Reading a minibinder's interface with a Lactococcus VRR-NUC domain-containing protein

The binder covers a largely hydrophobic stretch of β-sheet on its target, a VRR-NUC domain-containing protein from Lactococcus. The covered surface also takes in the sheet's edge strand, the loop that follows it and parts of the flanking helices.

Target sequence: MQLENDVEKRLINKVKALGGITFKFTSPSTKGVPDRIIIYGGQTVFVELKRPGKEPNALQRYWLKELEYQKISTAVVSTFYEVDELMADLQKRGDYLHGS

Starting minibinder, 86 residues: SWAERVTATLRAQLAQFDRLIERARRLGRAGEQRVLVLEILRNRLEAFLEAYRAKVAAGQDEEARDVTVKAVNSKKDARLERLRRQ

In silico complex, binder last:
């Protein structure tokens, strides 16, 4: 079973390896609002990190839907596989947008 | 520079939030909860941009790439919680 800290470390390391930036807020925040942001290749993604086996609760799903409706990119990540998939998606979009 | 490209990306995102907030405000009460969430996210992004640029100005570009930002305590969070209870 992967721990949330291990998944978070993998995400940070992969973002840095791509040449991107990630940051997290360390304050009381409205429940369900994603607290991590990734910036890469002109893209901004709001990320909700969950422990493996945990799914977004109803409040989290509500805010994720609202953000997506507003065309704000979001992701829910809880495993190494999902981190790698997200990084691959970001890299593909970055390569496409820059034409190289 | 890379720092300038990151800044431009963040400023474009902030501008997008400003447009979304204005649109949500036009919905009146129906848009109130949406305005609060968007403003919270916008304020966090702006706080990060300020922290990022301070690190870059201090020559600490590497530390700027993984910044933990302490969000400003906001009455908006309390108001949003109250609205959700209705």
């Amino acid at each position: 079973m992967q721990l949330e800290n291990d998944v978070e470390k993998r995400l940070i390391n992969k973002v840095k390896a791509l040449g991107g930036i990630t940051f997290k807020f360390t304050s009381p925040s409205t429940k369900g609002v994603p607290d991590r942001i990734i910036i890469y290749g002109g893209q901004t993604v709001f990320v909700e990190l969950k422990r493996p086996g945990k799914e977004p609760n109803a409040l989290q799903r509500y805010w994720l839907k609202e953000l997506e409706y507003q065309k704000i990119s979001t992701a829910v990540v809880s495993t190494f596989y999902e981190v790698d998939e997200l990084m691959a998606d970001l890299q593909k979009r970055g390569d496409y947008l820059h034409g190289s | 520079s890379w720092a300038e490209r990151v800044t431009a990306t963040l400023r474009a995102q902030l501008a997008q939030f400003d447009r979304l907030i204005e649109r949500a405000r036009r919905l009146g009460r129906a848009g109130e909860q949406r305005v609060l969430v968007l403003e919270i996210l916008r304020n966090r992004l702006e706080a990060f941009l300020e922290a990022y640029r301070a690190k870059v100005a201090a020559g600490q570009d590497e530390e700027a790439r993984d910044v933990t930002v302490k969000a400003v305590n906001s009455k908006k969070d309390a108001r949003l919680e109250r609205l959700r209870r209705q």

In the starting design, the binder's first two helices lie across target residues including Ile21, Phe23, Ile39, Phe46 and Trp63, while a short binder strand pairs with the target backbone at Lys24 and Thr26. All structures here are computed models, and every effect on binding is predicted from them rather than measured.

Mutant 1. Leu38→Phe on the binder raises predicted binding above that of the starting design. On helix 2, the leucine only grazes target Ile72, while the phenylalanine brushes Leu67 and Gln70. Elsewhere, binder Arg84 gains a hydrogen bond to the backbone of target Lys31. These small changes do not clearly explain the gain. Phe38 is carried forward.

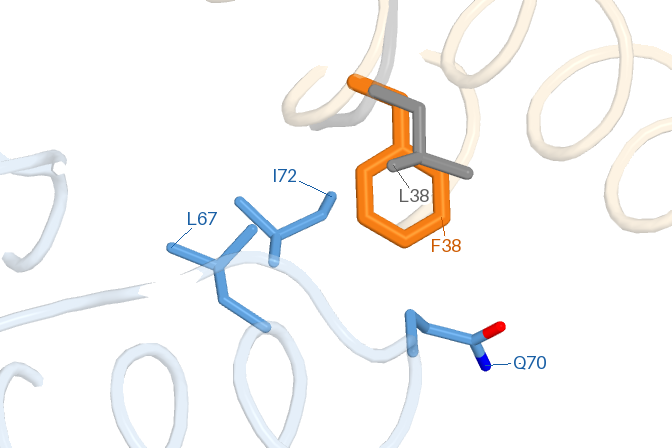
Leu38→Phe, with the old side chain in gray, the new one in orange and target Leu67, Gln70 and Ile72 in blue. Only one of the repeated predictions is pictured each time, with dashes for its possible hydrogen bonds; the text counts only contacts that most of the models share.

Mutant 2. Swap in Thr9→Ser and the binder is predicted to end up weaker than the best design so far. Thr9, on helix 1, rests against target Gly42 and Gln43. Serine lacks its methyl group and keeps only Gly42, so reduced packing is a plausible cause, though binder Asp77 and Arg84 also lose contacts. Threonine stays.

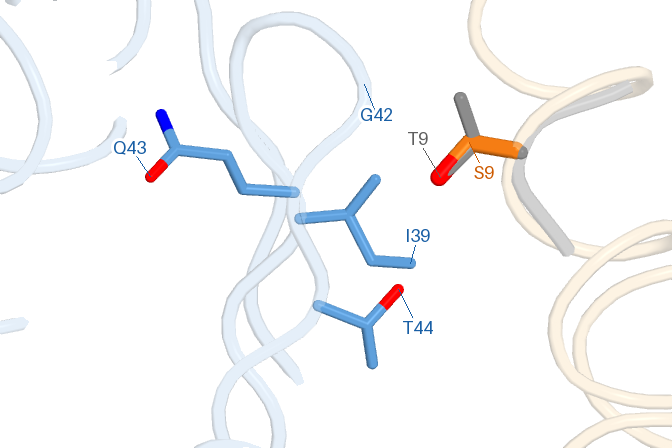
Thr9→Ser beside target Ile39, Gly42, Gln43 and Thr44.

Mutant 3. For Lys70→Asp, computed affinity is similar to that of the best design so far. The lysine, on the binder's strand, hardly reaches target Phe25 and Thr26, whereas aspartate sits against Thr26 and hydrogen-bonds to it. Binder Arg44 and Asp77 lose their hydrogen bonds to target Thr30, which may offset the gain. The mutation is not kept.

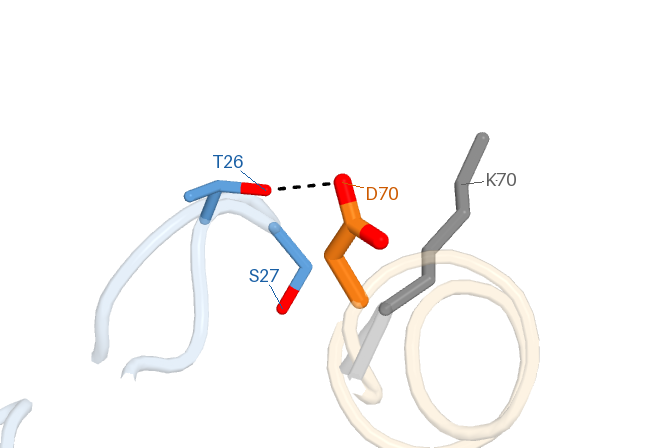
Lys70→Asp with target Thr26 and Ser27.

Mutant 4. Gln33→Ala, Leu41→Ala and Ala47→Tyr together leave the binder far weaker in the prediction. All three lie on helix 2. Position 33 trades target Trp63 for Tyr62, and position 41 keeps Phe46 but exchanges Val33 and Leu67 for Trp63. The new tyrosine skims target Phe25, where alanine had no steady contact. Either lost packing or added bulk could be responsible, and the set is dropped.

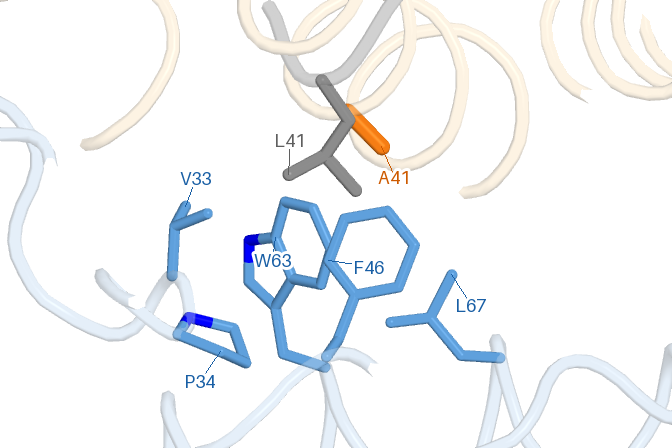
Leu41→Ala among target Val33, Pro34, Phe46, Trp63 and Leu67.

Mutant 5. Leu41→Lys, Arg65→Asn and Leu80→Lys on the binder send predicted binding sharply down. Beforehand, Leu41 nestles among target Val33, Phe46 and Leu67; Arg65, on helix 3, lies against Ile21 and hydrogen-bonds to the target backbone; and Leu80, on helix 4, just reaches Thr30. The mutant cannot be placed reliably on the target, so its contacts are unknown. Burying a charge at position 41 is a reasonable suspect, but that change is not tested alone. None is kept.

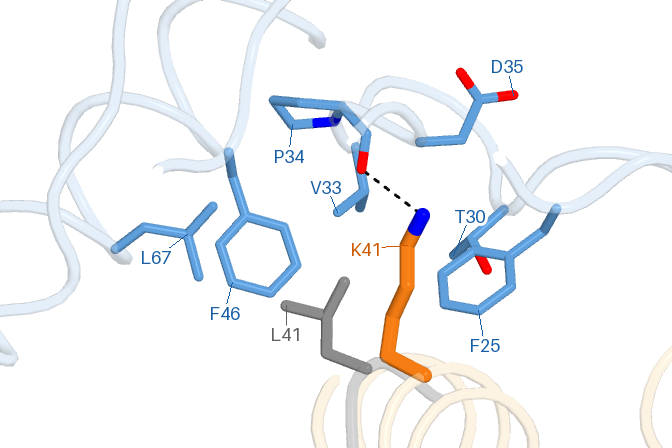
Leu41→Lys with target residues including Val33, Asp35, Phe46 and Leu67.

Mutant 6. Swap in Leu80→Ile and the design is expected to bind much like the best design so far. The marginal contact with target Thr30 disappears, suggesting that it contributes little. Hydrogen bonds from binder Arg44, Asp77 and Arg84 to the target loop at Thr30 and Lys31 also go, while some packing appears elsewhere. Leu80 stays.

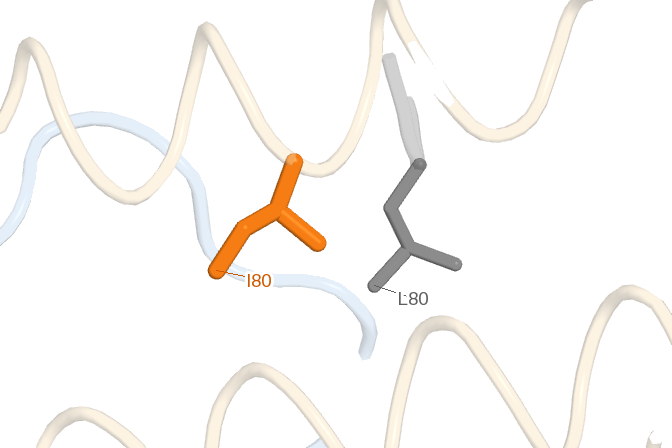
Leu80→Ile, with the old binder laid onto the new pose and no target residue near enough to draw.

Mutant 7. With Thr9→Leu, modelled affinity is lower than for the best design so far. Leucine retains target Gly42 and Gln43 and adds Thr44, but binder Gln13 loses its own contact with Thr44. Since serine also fares worse, the site seems to suit threonine's size and shape, with the longer side chain perhaps displacing a neighbor. Thr9 is retained.

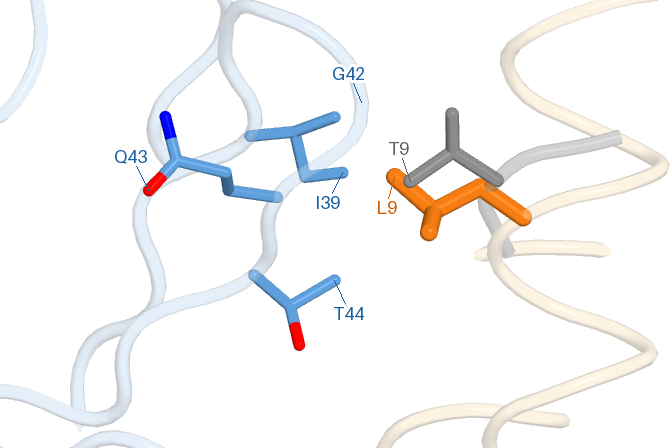
Thr9→Leu beside target Ile39, Gly42, Gln43 and Thr44.

Mutant 8. Phe48→Gly makes for a stronger predicted binder. On helix 2, the ring covers target Ile21, Phe23 and Ile39, while glycine has only glancing contact with Phe23 and Phe25. However, binder Leu10 and Tyr52 now settle onto target Phe23, and Arg65 gains a hydrogen bond to the backbone of target Lys16. The ring may have been propping its neighbors away from the sheet despite its own contacts. This becomes the best design so far.

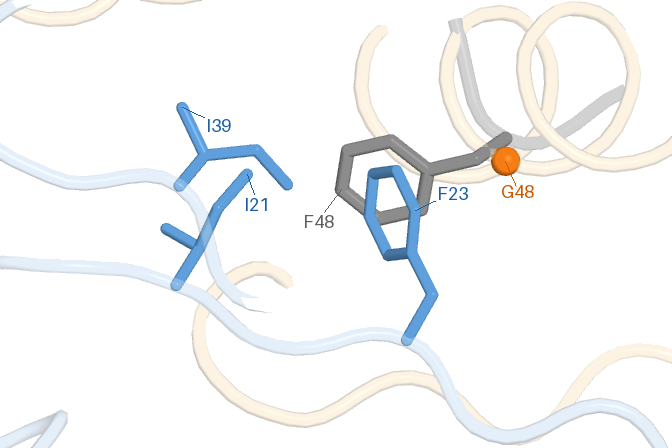
Phe48→Gly facing target Ile21, Phe23 and Ile39.

Mutant 9. Thr9→Ser, now on the binder carrying Gly48, brings predicted binding down. Here threonine fits against target Ile39, Gly42 and Gln43, while serine merely brushes Gly42 and Thr44. Binder Leu45 and Arg65 also lose some packing. The same outcome in two backgrounds strengthens the inference that the methyl group matters, and threonine remains.

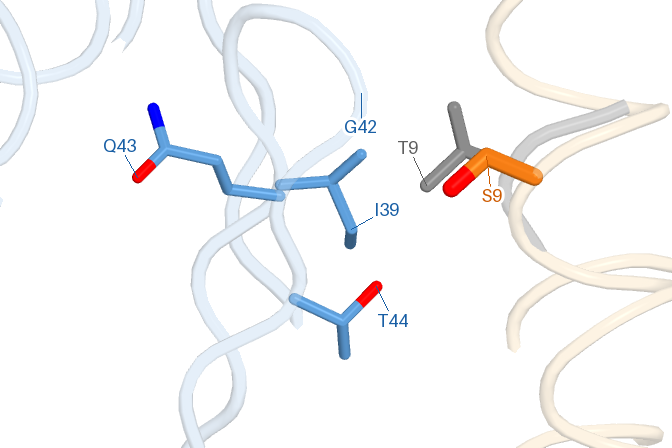
Thr9→Ser with target Ile39, Gly42, Gln43 and Thr44.

Mutant 10. Swap in Arg44→Val and the binder ends up weaker in the model. From helix 2, arginine lies on target Phe25 and hydrogen-bonds to the backbone of Pro34. Valine preserves the Phe25 contact but has no side-chain donor, and nearby binder Leu41 and Leu45 lose target Leu67 and Phe46, respectively. Arginine's reach and polar tip probably both help, and it stays.

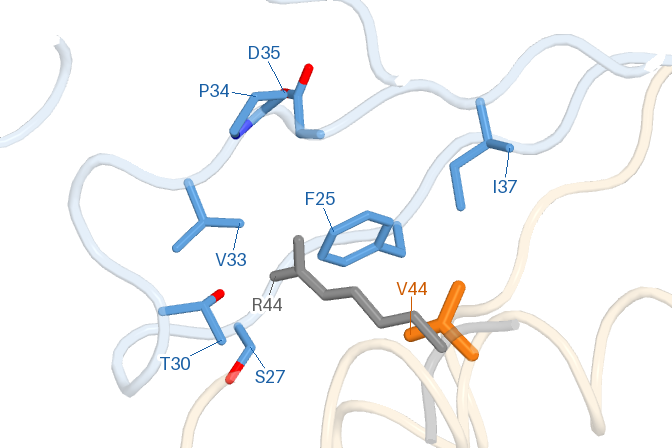
Arg44→Val with target residues including Phe25, Thr30, Val33 and Pro34.

Mutant 11. For Leu20→Met, Leu45→Ile and Lys70→Ile together, predicted affinity is about level with the best design so far. On helix 1, methionine keeps target Gln70 and adds Ile72. On helix 2, Ile45 holds target Phe46 but gives up Ile37, while position 70 stays at the fringe of Thr26. The effects may be small or may cancel, and none is carried forward.

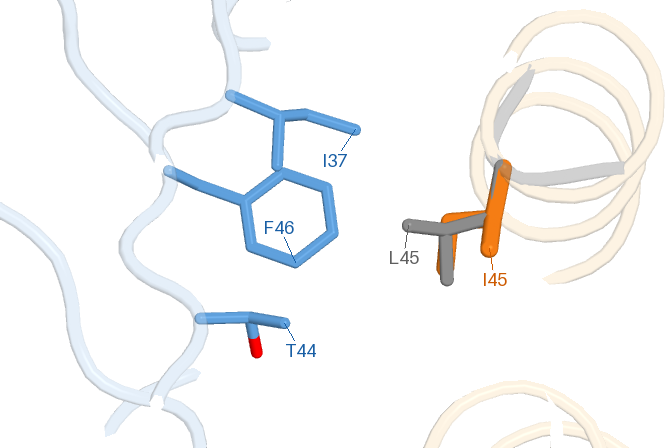
Leu45→Ile next to target Ile37, Thr44 and Phe46.

Mutant 12. Phe17→Ser leaves the binder with weaker computed binding. The ring extends from helix 1 onto target Phe46 and Ile72, whereas serine makes no lasting contact. A small polar group is a poor match for this hydrophobic patch, and unlike the removal of Phe48, this change draws in no new contacts elsewhere. Phe17 is kept.

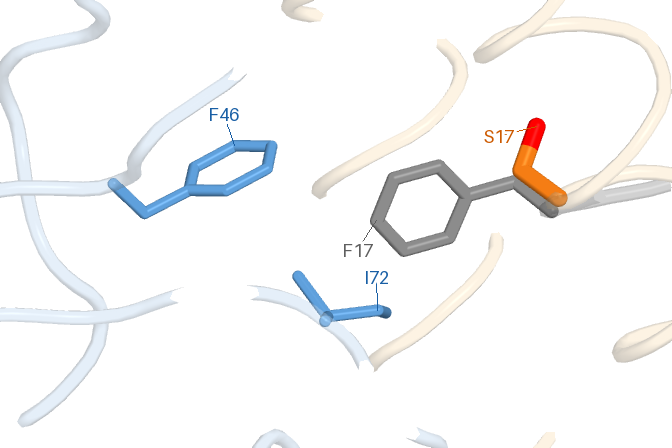
Phe17→Ser opposite target Phe46 and Ile72.

Mutant 13. Gln16→Phe, Leu45→Phe and Arg65→Met on the binder cause a large fall in predicted binding. On helix 1, position 16 exchanges a hydrogen bond to the backbone of target Gln70 for packing against Gln70 and Ile72. Phe45 keeps target Ile37 but loses Phe46. Met65 preserves main-chain pairing with target Thr22, yet loses Ile21 and arginine's hydrogen bonds to the Lys16 and Gly20 backbone. Lost polar anchors or crowding could explain the fall, and all three are discarded.

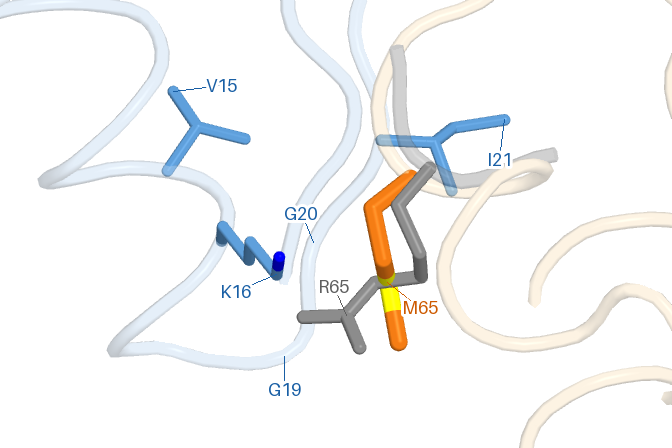
Arg65→Met near target Val15, Lys16, Gly19, Gly20 and Ile21.

Mutant 14. Swap in Ala71→Val and modelled binding ends up much as before. Both residues hydrogen-bond from the binder's strand to target Thr26 through the main chain, which may be why the exchange is tolerated. Valine adds contact with target Phe25, while binder Asp77 loses its packing against Thr30. Ala71 stays.

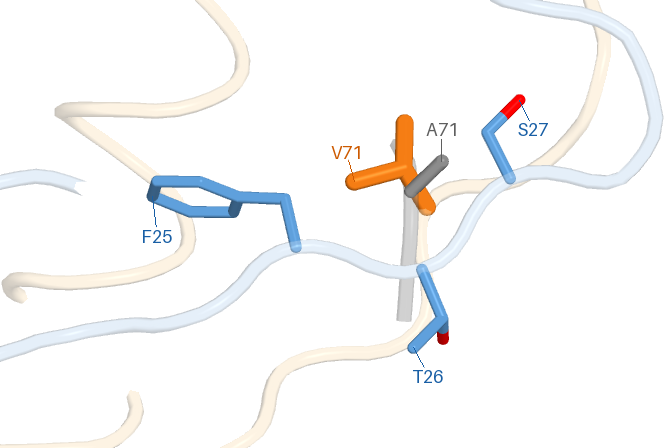
Ala71→Val alongside target Phe25, Thr26 and Ser27.

Mutant 15. With Val37→Lys, Gly48→Phe and Val67→Tyr, expected affinity is lower than for the best design so far. Lys37, on helix 2, keeps target Trp63 and adds Val33 and a hydrogen bond to the Lys31 backbone. Tyr67 loses valine's strand pairing with target Thr22 and Lys24 and its contact with Phe23. The restored Phe48 regains its old partners, while binder Leu10 and Tyr52 come off Phe23. That fits the reading of mutant 8, but the disrupted strand could matter as much. The set is dropped.

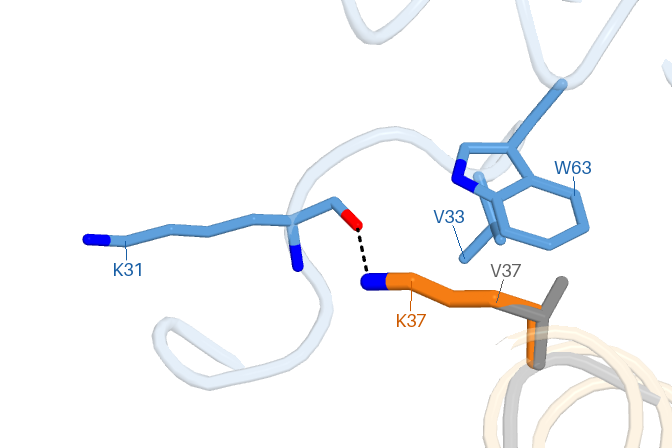
Val37→Lys with target Lys31, Val33 and Trp63.

Mutant 16. Phe38→Leu, Leu41→Ala and Asp77→Ala leave the binder stronger in the prediction. Position 38 shifts from target Leu67 to Gln70, and Ala41 keeps Phe46 while releasing Val33 and Leu67. On helix 4, Ala77 still touches target Thr30 but loses the hydrogen bond. Binder Gln33 and Val37 now engage target Tyr62, and Arg34 reaches Tyr69, so smaller side chains may let helix 2 reseat. No single mutation earns the credit: Ala41 also appears in mutant 4, and Phe38 is favored in mutant 1, both in other backgrounds. All three are carried forward.

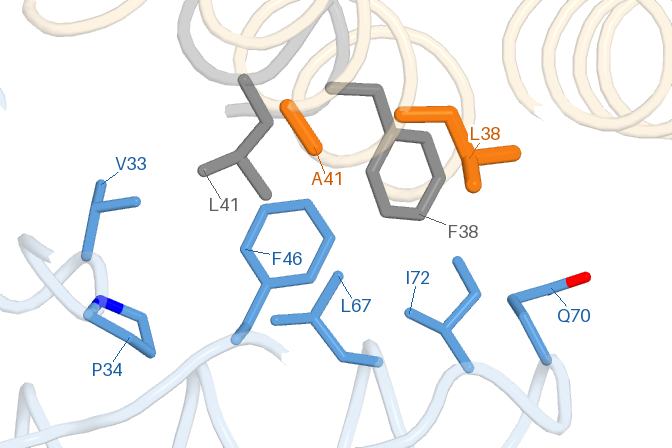
Leu41→Ala and Phe38→Leu among target Val33, Pro34, Phe46, Leu67, Gln70 and Ile72.

Mutant 17. Trp2→Arg on the binder keeps predicted binding flat against the best design so far. At the start of helix 1, tryptophan leans on target Gly19, while arginine only skims Gly19 and Ile21. Binder Val6 and Thr9 pick up target Ile39 and Gln43, respectively, perhaps compensating. The mutation is not adopted.

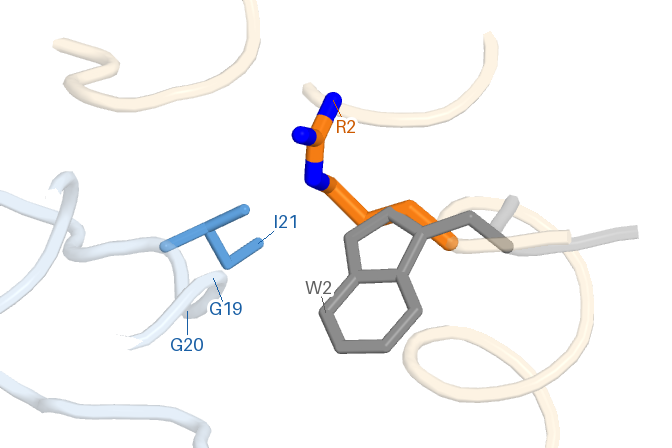
Trp2→Arg near target Gly19, Gly20 and Ile21.

The best design overall is mutant 16, predicted to bind far better than the start, with a confidently modelled interface. Because position 38 has returned to leucine, it differs from the start only by Leu41→Ala, Phe48→Gly and Asp77→Ala.

Final sequence: SWAERVTATLRAQLAQFDRLIERARRLGRAGEQRVLVLEIARNRLEAGLEAYRAKVAAGQDEEARDVTVKAVNSKKAARLERLRRQ

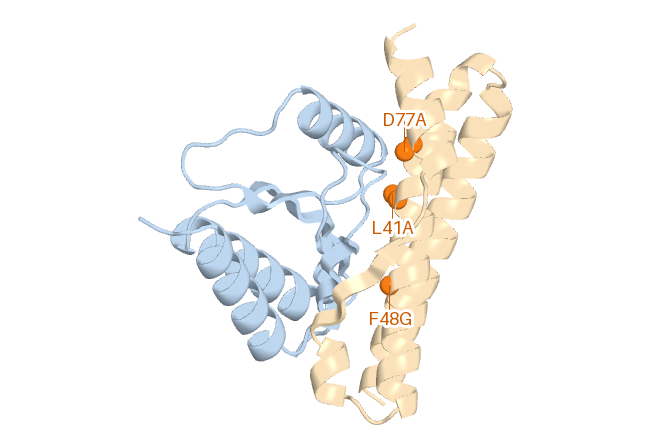
The final complex, with the target in pale blue, the binder in pale orange and side chains that differ from the start as orange spheres.

For this target, the predictions favor hydrophobic cover of the sheet without excess bulk. The binder does better with a large nonpolar ring at position 17, against target Phe46 and Ile72, than with serine. At position 9, threonine is preferred to both serine and leucine. Glycine is favored over phenylalanine at 48, apparently letting binder Leu10 and Tyr52 reach target Phe23. Alanines at 41 and 77 are supported only in combination with Leu38 and Gly48.

Around that core, the predictions favor polar anchors. Arginine outperforms valine at binder position 44, beside target Phe25. Binder Arg65, Val67 and Val69 pair with the target backbone from Thr22 to Thr26, and binder Gln33, Arg34 and Val37 meet the target helix bearing Tyr62, Trp63 and Glu66, although none of these is tested alone. Binder positions 2, 70, 71 and 80 tolerate the single substitutions tried. On the less direct evidence of combined mutations, the predictions argue against a charge at 41, a bulky ring at 67 and giving up arginine's hydrogen bonds at 65.